The target is a bacterial diversity-generating retroelement protein of the bAvd family.

Target sequence: MHQFKELKVWNNTRLLVKEIYIHTESFPKEEVFGLTNQIRRSAISISSNIAEGCGRESSIEFARFLDLANGSAFELESQLILANDLNFLSDTDF

Starting nanobody, numbered sequentially like the target: QVQLVESGGGLVQPGRSLRLSCAASGYIFGFAIFAWYRQAPGKQRELVASIILEVLKSYADSVKGRFTISRDNGKNTVYLQMNSLKPEDTAVYYCNVKGTDYWGQGTQVTVSS

This is the structural model for those sequences.
Amino acid sequence: MHQFKELKVWNNTRLLVKEIYIHTESFPKEEVFGLTNQIRRSAISISSNIAEGCGRESSIEFARFLDLANGSAFELESQLILANDLNFLSDTDF
Amino acid sequence: QVQLVESGGGLVQPGRSLRLSCAASGYIFGFAIFAWYRQAPGKQRELVASIILEVLKSYADSVKGRFTISRDNGKNTVYLQMNSLKPEDTAVYYCNVKGTDYWGQGTQVTVSS
Repeated sequence: MHQFKELKVWNNTRLLVKEIYIHTESFPKEEVFGLTNQIRRSAISISSNIAEGCGRESSIEFARFLDLANGSAFELESQLILANDLNFLSDTDF
Repeated sequence: QVQLVESGGGLVQPGRSLRLSCAASGYIFGFAIFAWYRQAPGKQRELVASIILEVLKSYADSVKGRFTISRDNGKNTVYLQMNSLKPEDTAVYYCNVKGTDYWGQGTQVTVSS
């Protein structure tokens, strides 16, 4: 088992989640249960998948959870592009 | 092991532009946060800009509207486009993967008439 609190990659995701919450704070309040929620869930999923992978006994399963984390990162990027298309992000944010 | 190499610094006159590059070697997750920092002589290192994925950016107030960070995951490279340079932008510029000890060696930018 891996000690996820000691992993640079997991600690990086803490910073990522914080930045996502900051950047979505100004989104329209109508999106609280819409795009804002989905973006924040995707960001948290990156961190959660890494931590869950660390709870597994094998390196093969750990790698599988890293793949899930990367998938969540693509989902997050797609959702941020949509947020920009909807003018929820400023020119300096995107 | 990750290595970061900055380039593109130089001596320029106020009002001109420079483009810095940070080439990363080794594996870095796509969700890693890249940042540019700068340090002027006798001052603390300060955050200039950061980027998440290829799309979400943050800037220090002193550079907003003048600097643009970008990232090309295909080339594993992060850029800082610096327009309308001022003497107070003079510093060594470093790239970093936030939350890690991965730093480049720095590239000098000097803005002087």

Every structure and binding outcome here is a computed prediction, and none has been measured.

Q: Is the Phe31Tyr + Ile52Phe variant predicted to retain, exceed or fall short of the starting binder's affinity?

A: It falls far short in the prediction. Phe31, in CDR1, fills a largely nonpolar patch formed by target Val9, Thr13, Ile46, Ile50, Ala69 and Ala73. Tyrosine loses Ile50 and Ala69, perhaps because its hydroxyl fits poorly there. In CDR2, Phe52 trades target Glu19 for Leu76 and Leu80. The starting binder remains the reference, the best design so far.

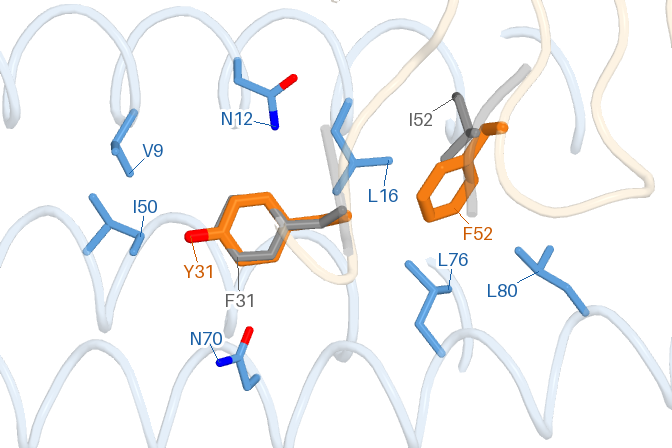
Phe31Tyr + Ile52Phe near target Val9, Leu16, Ile50 and Leu80, with old side chains gray, new ones orange and target residues blue. Each close-up shows one of several predicted models, with close polar atoms joined by dashes; the description keeps to bonds found in a majority of the models.

Q: Could you tell me whether Phe29Leu + Leu56Gln improves predicted affinity?

A: No, predicted affinity drops. Leu29 in CDR1 still meets target Val9 and Leu66. Gln56 in CDR2 gains a hydrogen bond to the backbone of target Ser90 but gives up Leu80 and Leu89, plausibly a poor exchange in an oily site.

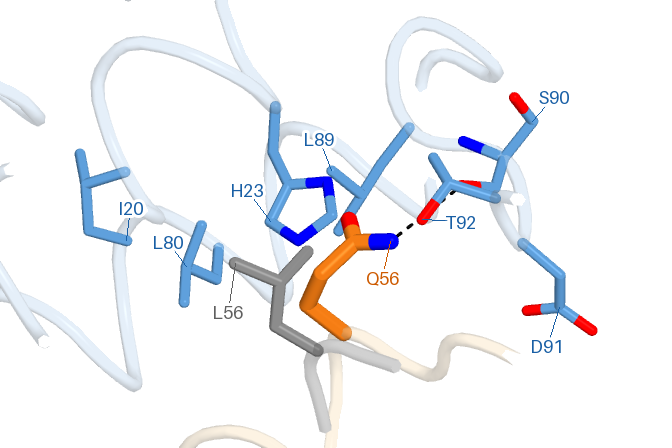
Leu56Gln near target His23, Leu80, Leu89 and Ser90.

Q: Is the binder expected to bind better with Phe31Gly + Leu53Val?

A: No, it is expected to bind worse. Glycine vacates the patch around target Ile46, and the shorter Val53 in CDR2 keeps target Glu77 but loses Leu76. Both probably leave less nonpolar surface buried.

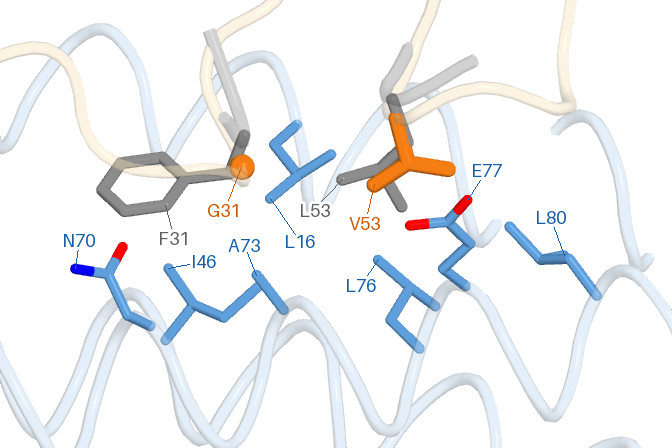
Phe31Gly + Leu53Val near target Ile46, Ala73, Leu76 and Glu77.

Q: Which predicted label fits Ala32His + Leu56Ile: beneficial, detrimental or neutral?

A: Beneficial, and this variant becomes the reference. Ala32 in CDR1 only grazes target Asn12, whereas histidine rests against its amide and forms a hydrogen bond. Ile56 keeps leucine's partners, target His23, Leu80 and Leu89. The new bond is an attractive explanation, but either substitution could contribute.

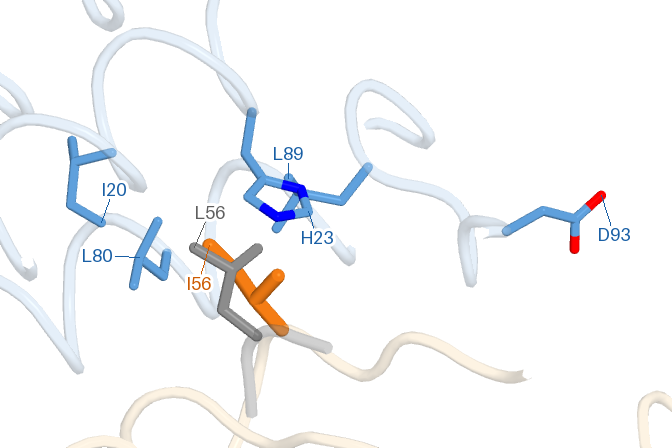
Leu56Ile near target His23, Leu80 and Leu89.

Q: For predicted binding, is Glu54Thr + Thr100Ser an upgrade or a downgrade?

A: An upgrade, so both substitutions join the reference. Glu54 in CDR2 puts a negative charge beside target Glu77. Threonine replaces that likely repulsion with a hydrogen bond. Position 100, in CDR3, only brushes target Asn12 before and after.

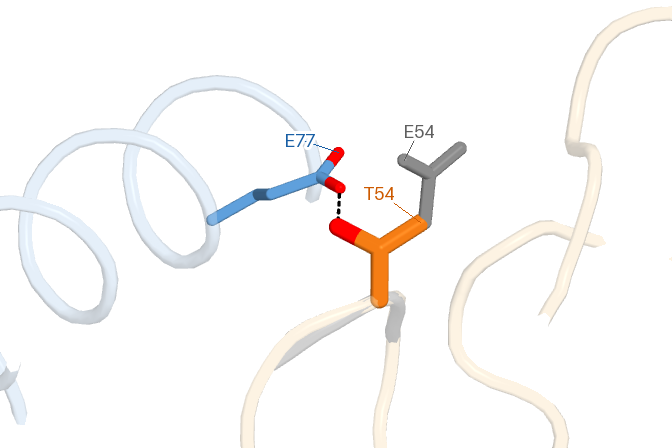
Glu54Thr beside target Glu77.

Q: Would Phe31Tyr + Val55Trp tighten or loosen the modelled grip?

A: Loosen it considerably. Tyr31 picks up target Leu16 but loses Val9, Ile50 and Ala73. Trp55 in CDR2 keeps target Leu80, adds Ile81 and Asn84, and hydrogen-bonds to Glu77. Both Tyr31 variants fare badly, which casts suspicion on tyrosine without clearing tryptophan.

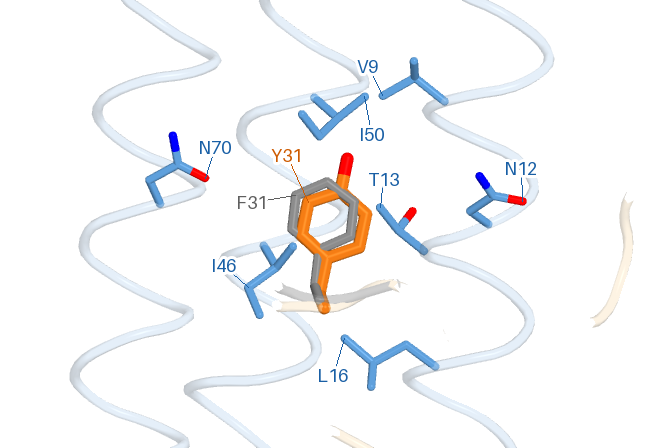
Phe31Tyr near target Val9, Thr13, Leu16, Ile46 and Ile50.

Q: Does His32Lys + Thr54Met retain, exceed or fall short of the reference's predicted binding?

A: It falls well short. Lys32 loses the hydrogen bond to target Asn12, and Met54 loses the one to target Glu77. Each is left with only a glancing contact, suggesting that length cannot replace a well-placed polar group.

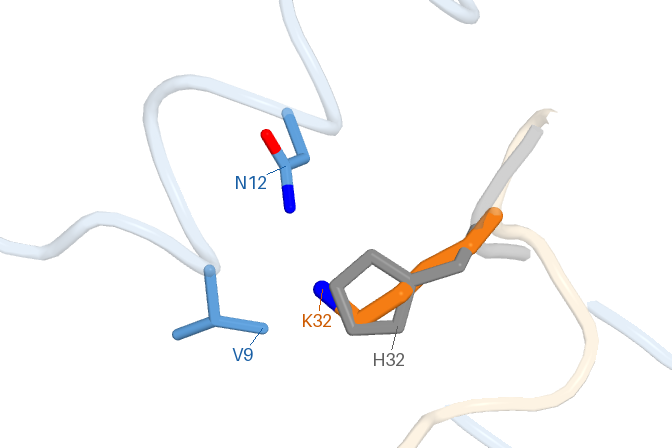
His32Lys near target Val9 and Asn12.

Q: Does Tyr27Lys + Tyr59Arg improve computed affinity?

A: No, computed affinity is about steady, and the reference stays. Lys27 in CDR1 leaves target Val9. Arg59, in CDR2, loses close contact with target Asp91 and a backbone hydrogen bond to Thr92. These contacts appear dispensable.

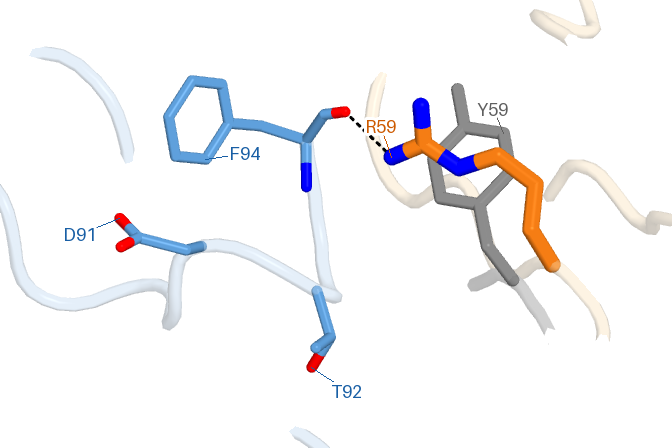
Tyr59Arg near target Asp91, Thr92 and Phe94.

Q: Is the binder predicted to bind better with Phe31Lys + Asp101Glu?

A: No, worse. Lys31 finds no stable contact, as might be expected of a charge offered a nonpolar patch, and neighbouring His32 loses its hold on target Asn12. Position 101 in CDR3 stays at the fringe of target Lys8.

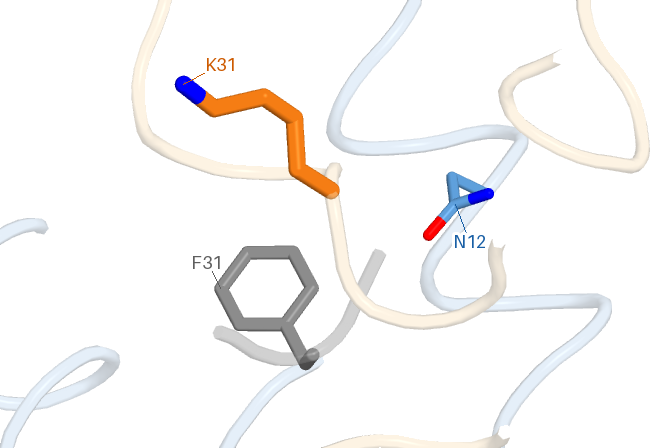
Phe31Lys near target Asn12, with the old binder laid onto the new pose.

Q: Is Phe31Leu + Ile52Ala beneficial, detrimental or neutral in the prediction?

A: Strongly detrimental. Leu31 keeps only target Ile46 from phenylalanine's patch, so being hydrophobic may not be enough without the ring's size and shape. Ala52 also loses isoleucine's contact with target Glu19.

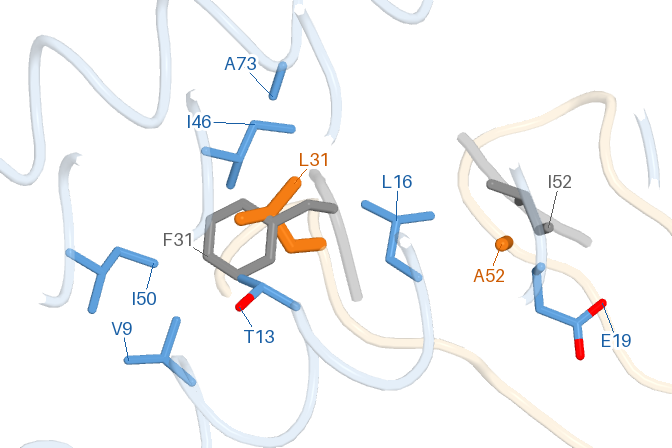
Phe31Leu + Ile52Ala near target Val9, Glu19, Ile46 and Ile50.

Q: Is Thr54Arg + Asp101Tyr a predicted upgrade or downgrade?

A: Neither; it is a sideways move, and the reference stays. Arg54 swaps the hydrogen bond to target Glu77 for a salt bridge, so either kind of polar partner may serve. Tyr101 gives up only a faint contact with target Lys8.

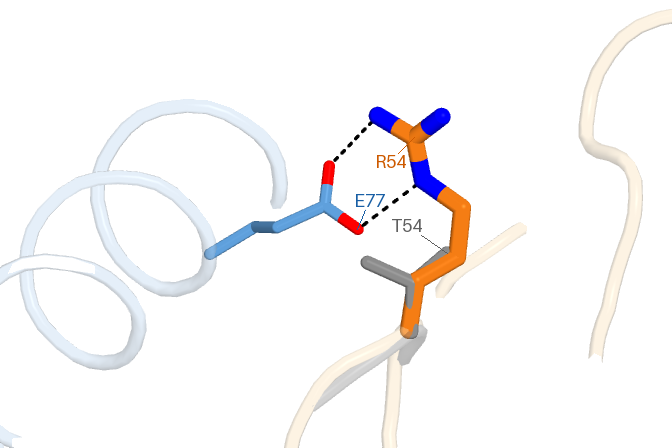
Thr54Arg beside target Glu77.

Q: Would His32Thr + Lys57Glu be expected to tighten or loosen the grip?

A: Loosen it. Thr32 no longer reaches target Asn12, again removing histidine's hydrogen bond. Position 57 in CDR2 has little contact either way, though its new negative charge might be unwelcome near target Asp91.

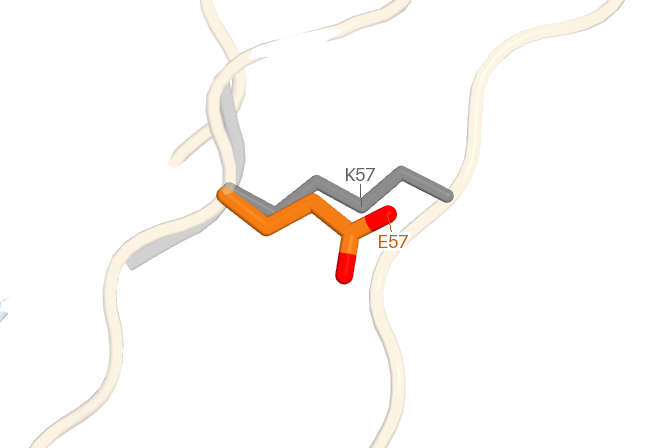
Lys57Glu, with no target residue close enough to be drawn.

Q: Is Ile56Pro + Ser58Asn predicted to retain, exceed or fall short of the reference's binding?

A: It falls far short, and no reliable bound arrangement emerges. In the reference, Ile56 nestles against target His23, Leu80 and Leu89, while Ser58 hydrogen-bonds to target Thr92 and touches Phe94. Proline might distort this stretch of CDR2, but there are no new contacts from which to judge.

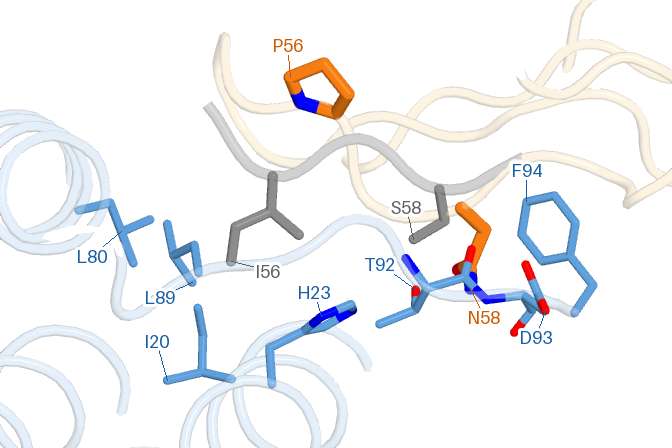
Ile56Pro + Ser58Asn laid onto the earlier design's pose, near target His23, Leu80, Leu89, Thr92 and Phe94.

Q: Can you say whether Gly30Arg + Leu53Phe improves predicted affinity?

A: Yes, predicted affinity improves, making this the new reference. Gly30 in CDR1 has no lasting contact, while arginine lies along target Ala73 and Phe74 and forms a salt bridge with Glu77. Phe53 keeps target Leu76 and Glu77 and extends to Leu16, Ala73 and Leu80. Charge pairing and fuller nonpolar packing may both help.

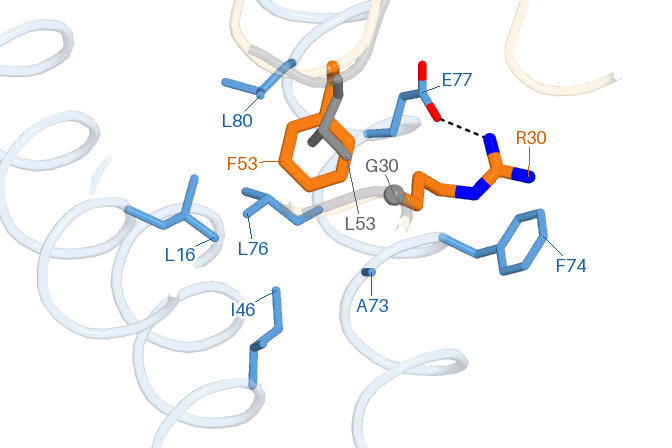
Gly30Arg + Leu53Phe near target Leu16, Ala73, Phe74, Leu76, Glu77 and Leu80.

Q: Does the modelled binder bind better with Phe53Met + Tyr59Phe?

A: No, about the same, so the reference stands. Met53 loses target Leu16 and Leu80 but holds Ala73, Leu76 and Glu77, suggesting that a ring is not essential here. Phe59 keeps target Asp91 and the backbone bond to Thr92, losing the one to Phe94.

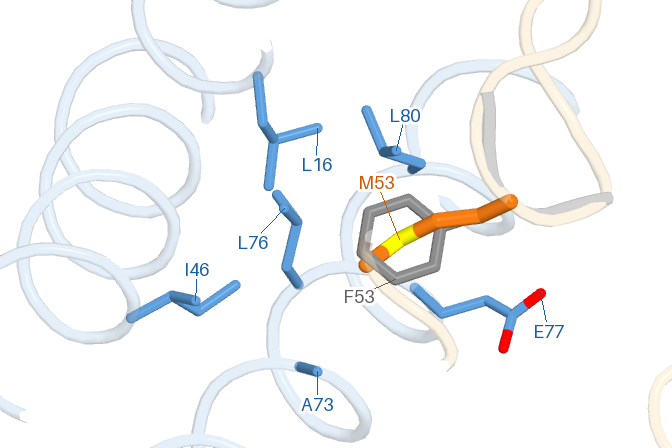
Phe53Met near target Leu16, Ala73, Leu76, Glu77 and Leu80.

Q: Which label does the prediction give Ile33Glu + Ser100Tyr: beneficial, detrimental or neutral?

A: Detrimental. Ile33 in CDR1 covers target Leu15, Leu16 and Glu19. Glutamate abandons that packing and sets a like charge beside Glu19, and the binder's His32 loses its hydrogen bond. These costs probably outweigh Tyr100's new contacts with target Lys8 and Asn12.

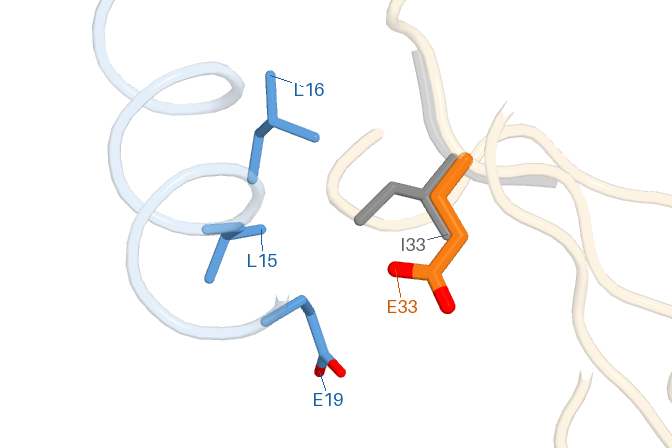
Ile33Glu near target Leu15, Leu16 and Glu19.

Q: For computed binding, is Arg30His + Tyr59Gly an upgrade or a downgrade?

A: A downgrade. His30 still meets target Ala73 and Phe74 but offers Glu77 a hydrogen bond in place of a salt bridge. Gly59 loses target Asp91 and the backbone bonds to Thr92 and Phe94. Earlier tolerance at binder position 59 hints that the salt bridge matters, although glycine's flexibility could also hurt.

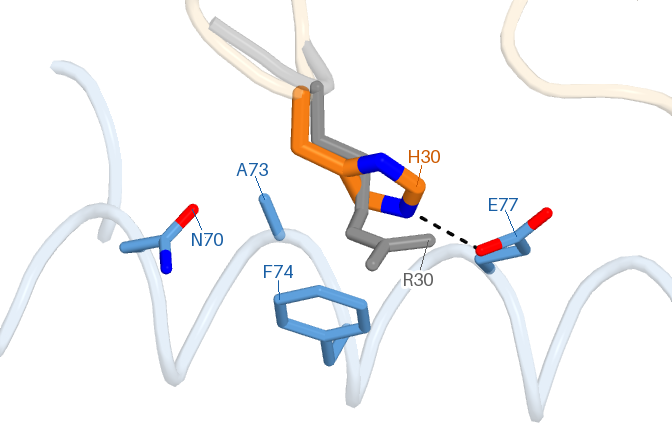
Arg30His near target Ala73, Phe74 and Glu77.

Q: Would Phe53Leu + Ile56Leu tighten or loosen the predicted grip?

A: Loosen it. Both positions return to their starting residues. Leu53 loses target Leu16, Ala73 and Leu80, while Leu56 keeps isoleucine's partners. Reduced packing at binder position 53 is the more visible cause, though it is not isolated.

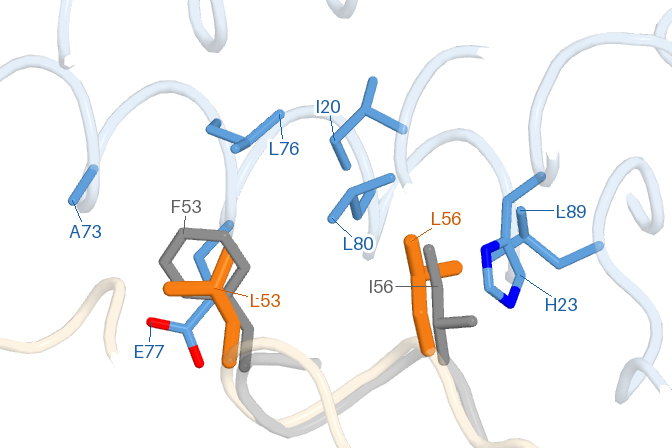
Phe53Leu + Ile56Leu near target His23, Ala73, Leu76, Leu80 and Leu89.

Q: Does Tyr27Gln + Lys98Arg retain, exceed or fall short of the reference's computed binding?

A: It roughly retains it and is not carried forward. Gln27 loses target Lys5 and Val9, while Arg98 in CDR3 gains a salt bridge with target Glu19. The changes may cancel, or both may matter little.

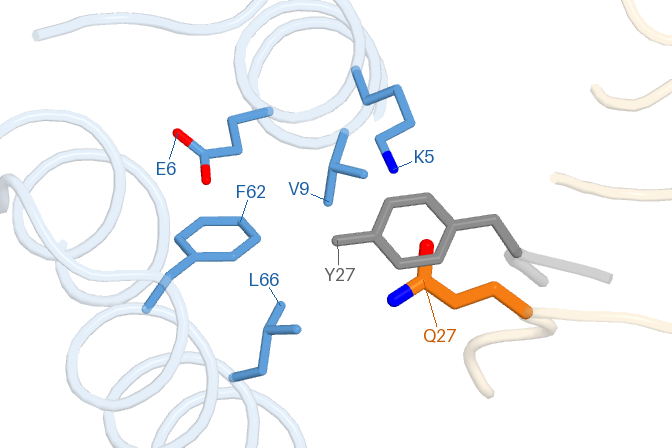
Tyr27Gln near target Lys5, Val9 and Leu66.

The best design overall carries Gly30Arg + Ala32His + Leu53Phe + Glu54Thr + Leu56Ile + Thr100Ser. It is predicted to bind far better than the starting nanobody, with a confidently modelled interface.

Final sequence: QVQLVESGGGLVQPGRSLRLSCAASGYIFRFHIFAWYRQAPGKQRELVASIIFTVIKSYADSVKGRFTISRDNGKNTVYLQMNSLKPEDTAVYYCNVKGSDYWGQGTQVTVSS

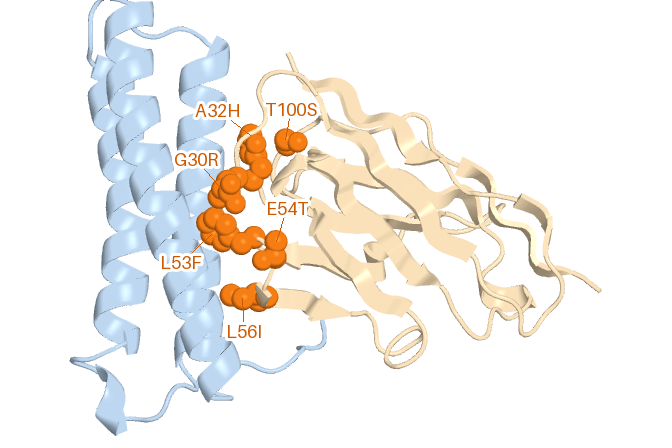
The final complex, with the target pale blue, the binder pale orange and side chains that differ from the start as orange spheres.

The predictions favor an interface carried by CDR1 and CDR2, though paired substitutions leave each residue's share uncertain. Against the target's helices, they favor nonpolar binder side chains: Phe31 at target Val9, Thr13 and Ile46; Ile33 at target Leu15 and Leu16; phenylalanine or methionine at binder position 53, by target Ala73 and Leu76; and Ile56 between target His23, Leu80 and Leu89.

Among polar contacts, they favor binder His32 at target Asn12, with binder Arg30 and a threonine or arginine at position 54 facing target Glu77. Binder positions 27, 59 and 101 appear more forgiving. The predictions argue against replacing binder Phe31 or His32, shrinking position 52 or 53, putting glutamine or proline at 56, and placing acidic side chains beside target Glu19 or Glu77.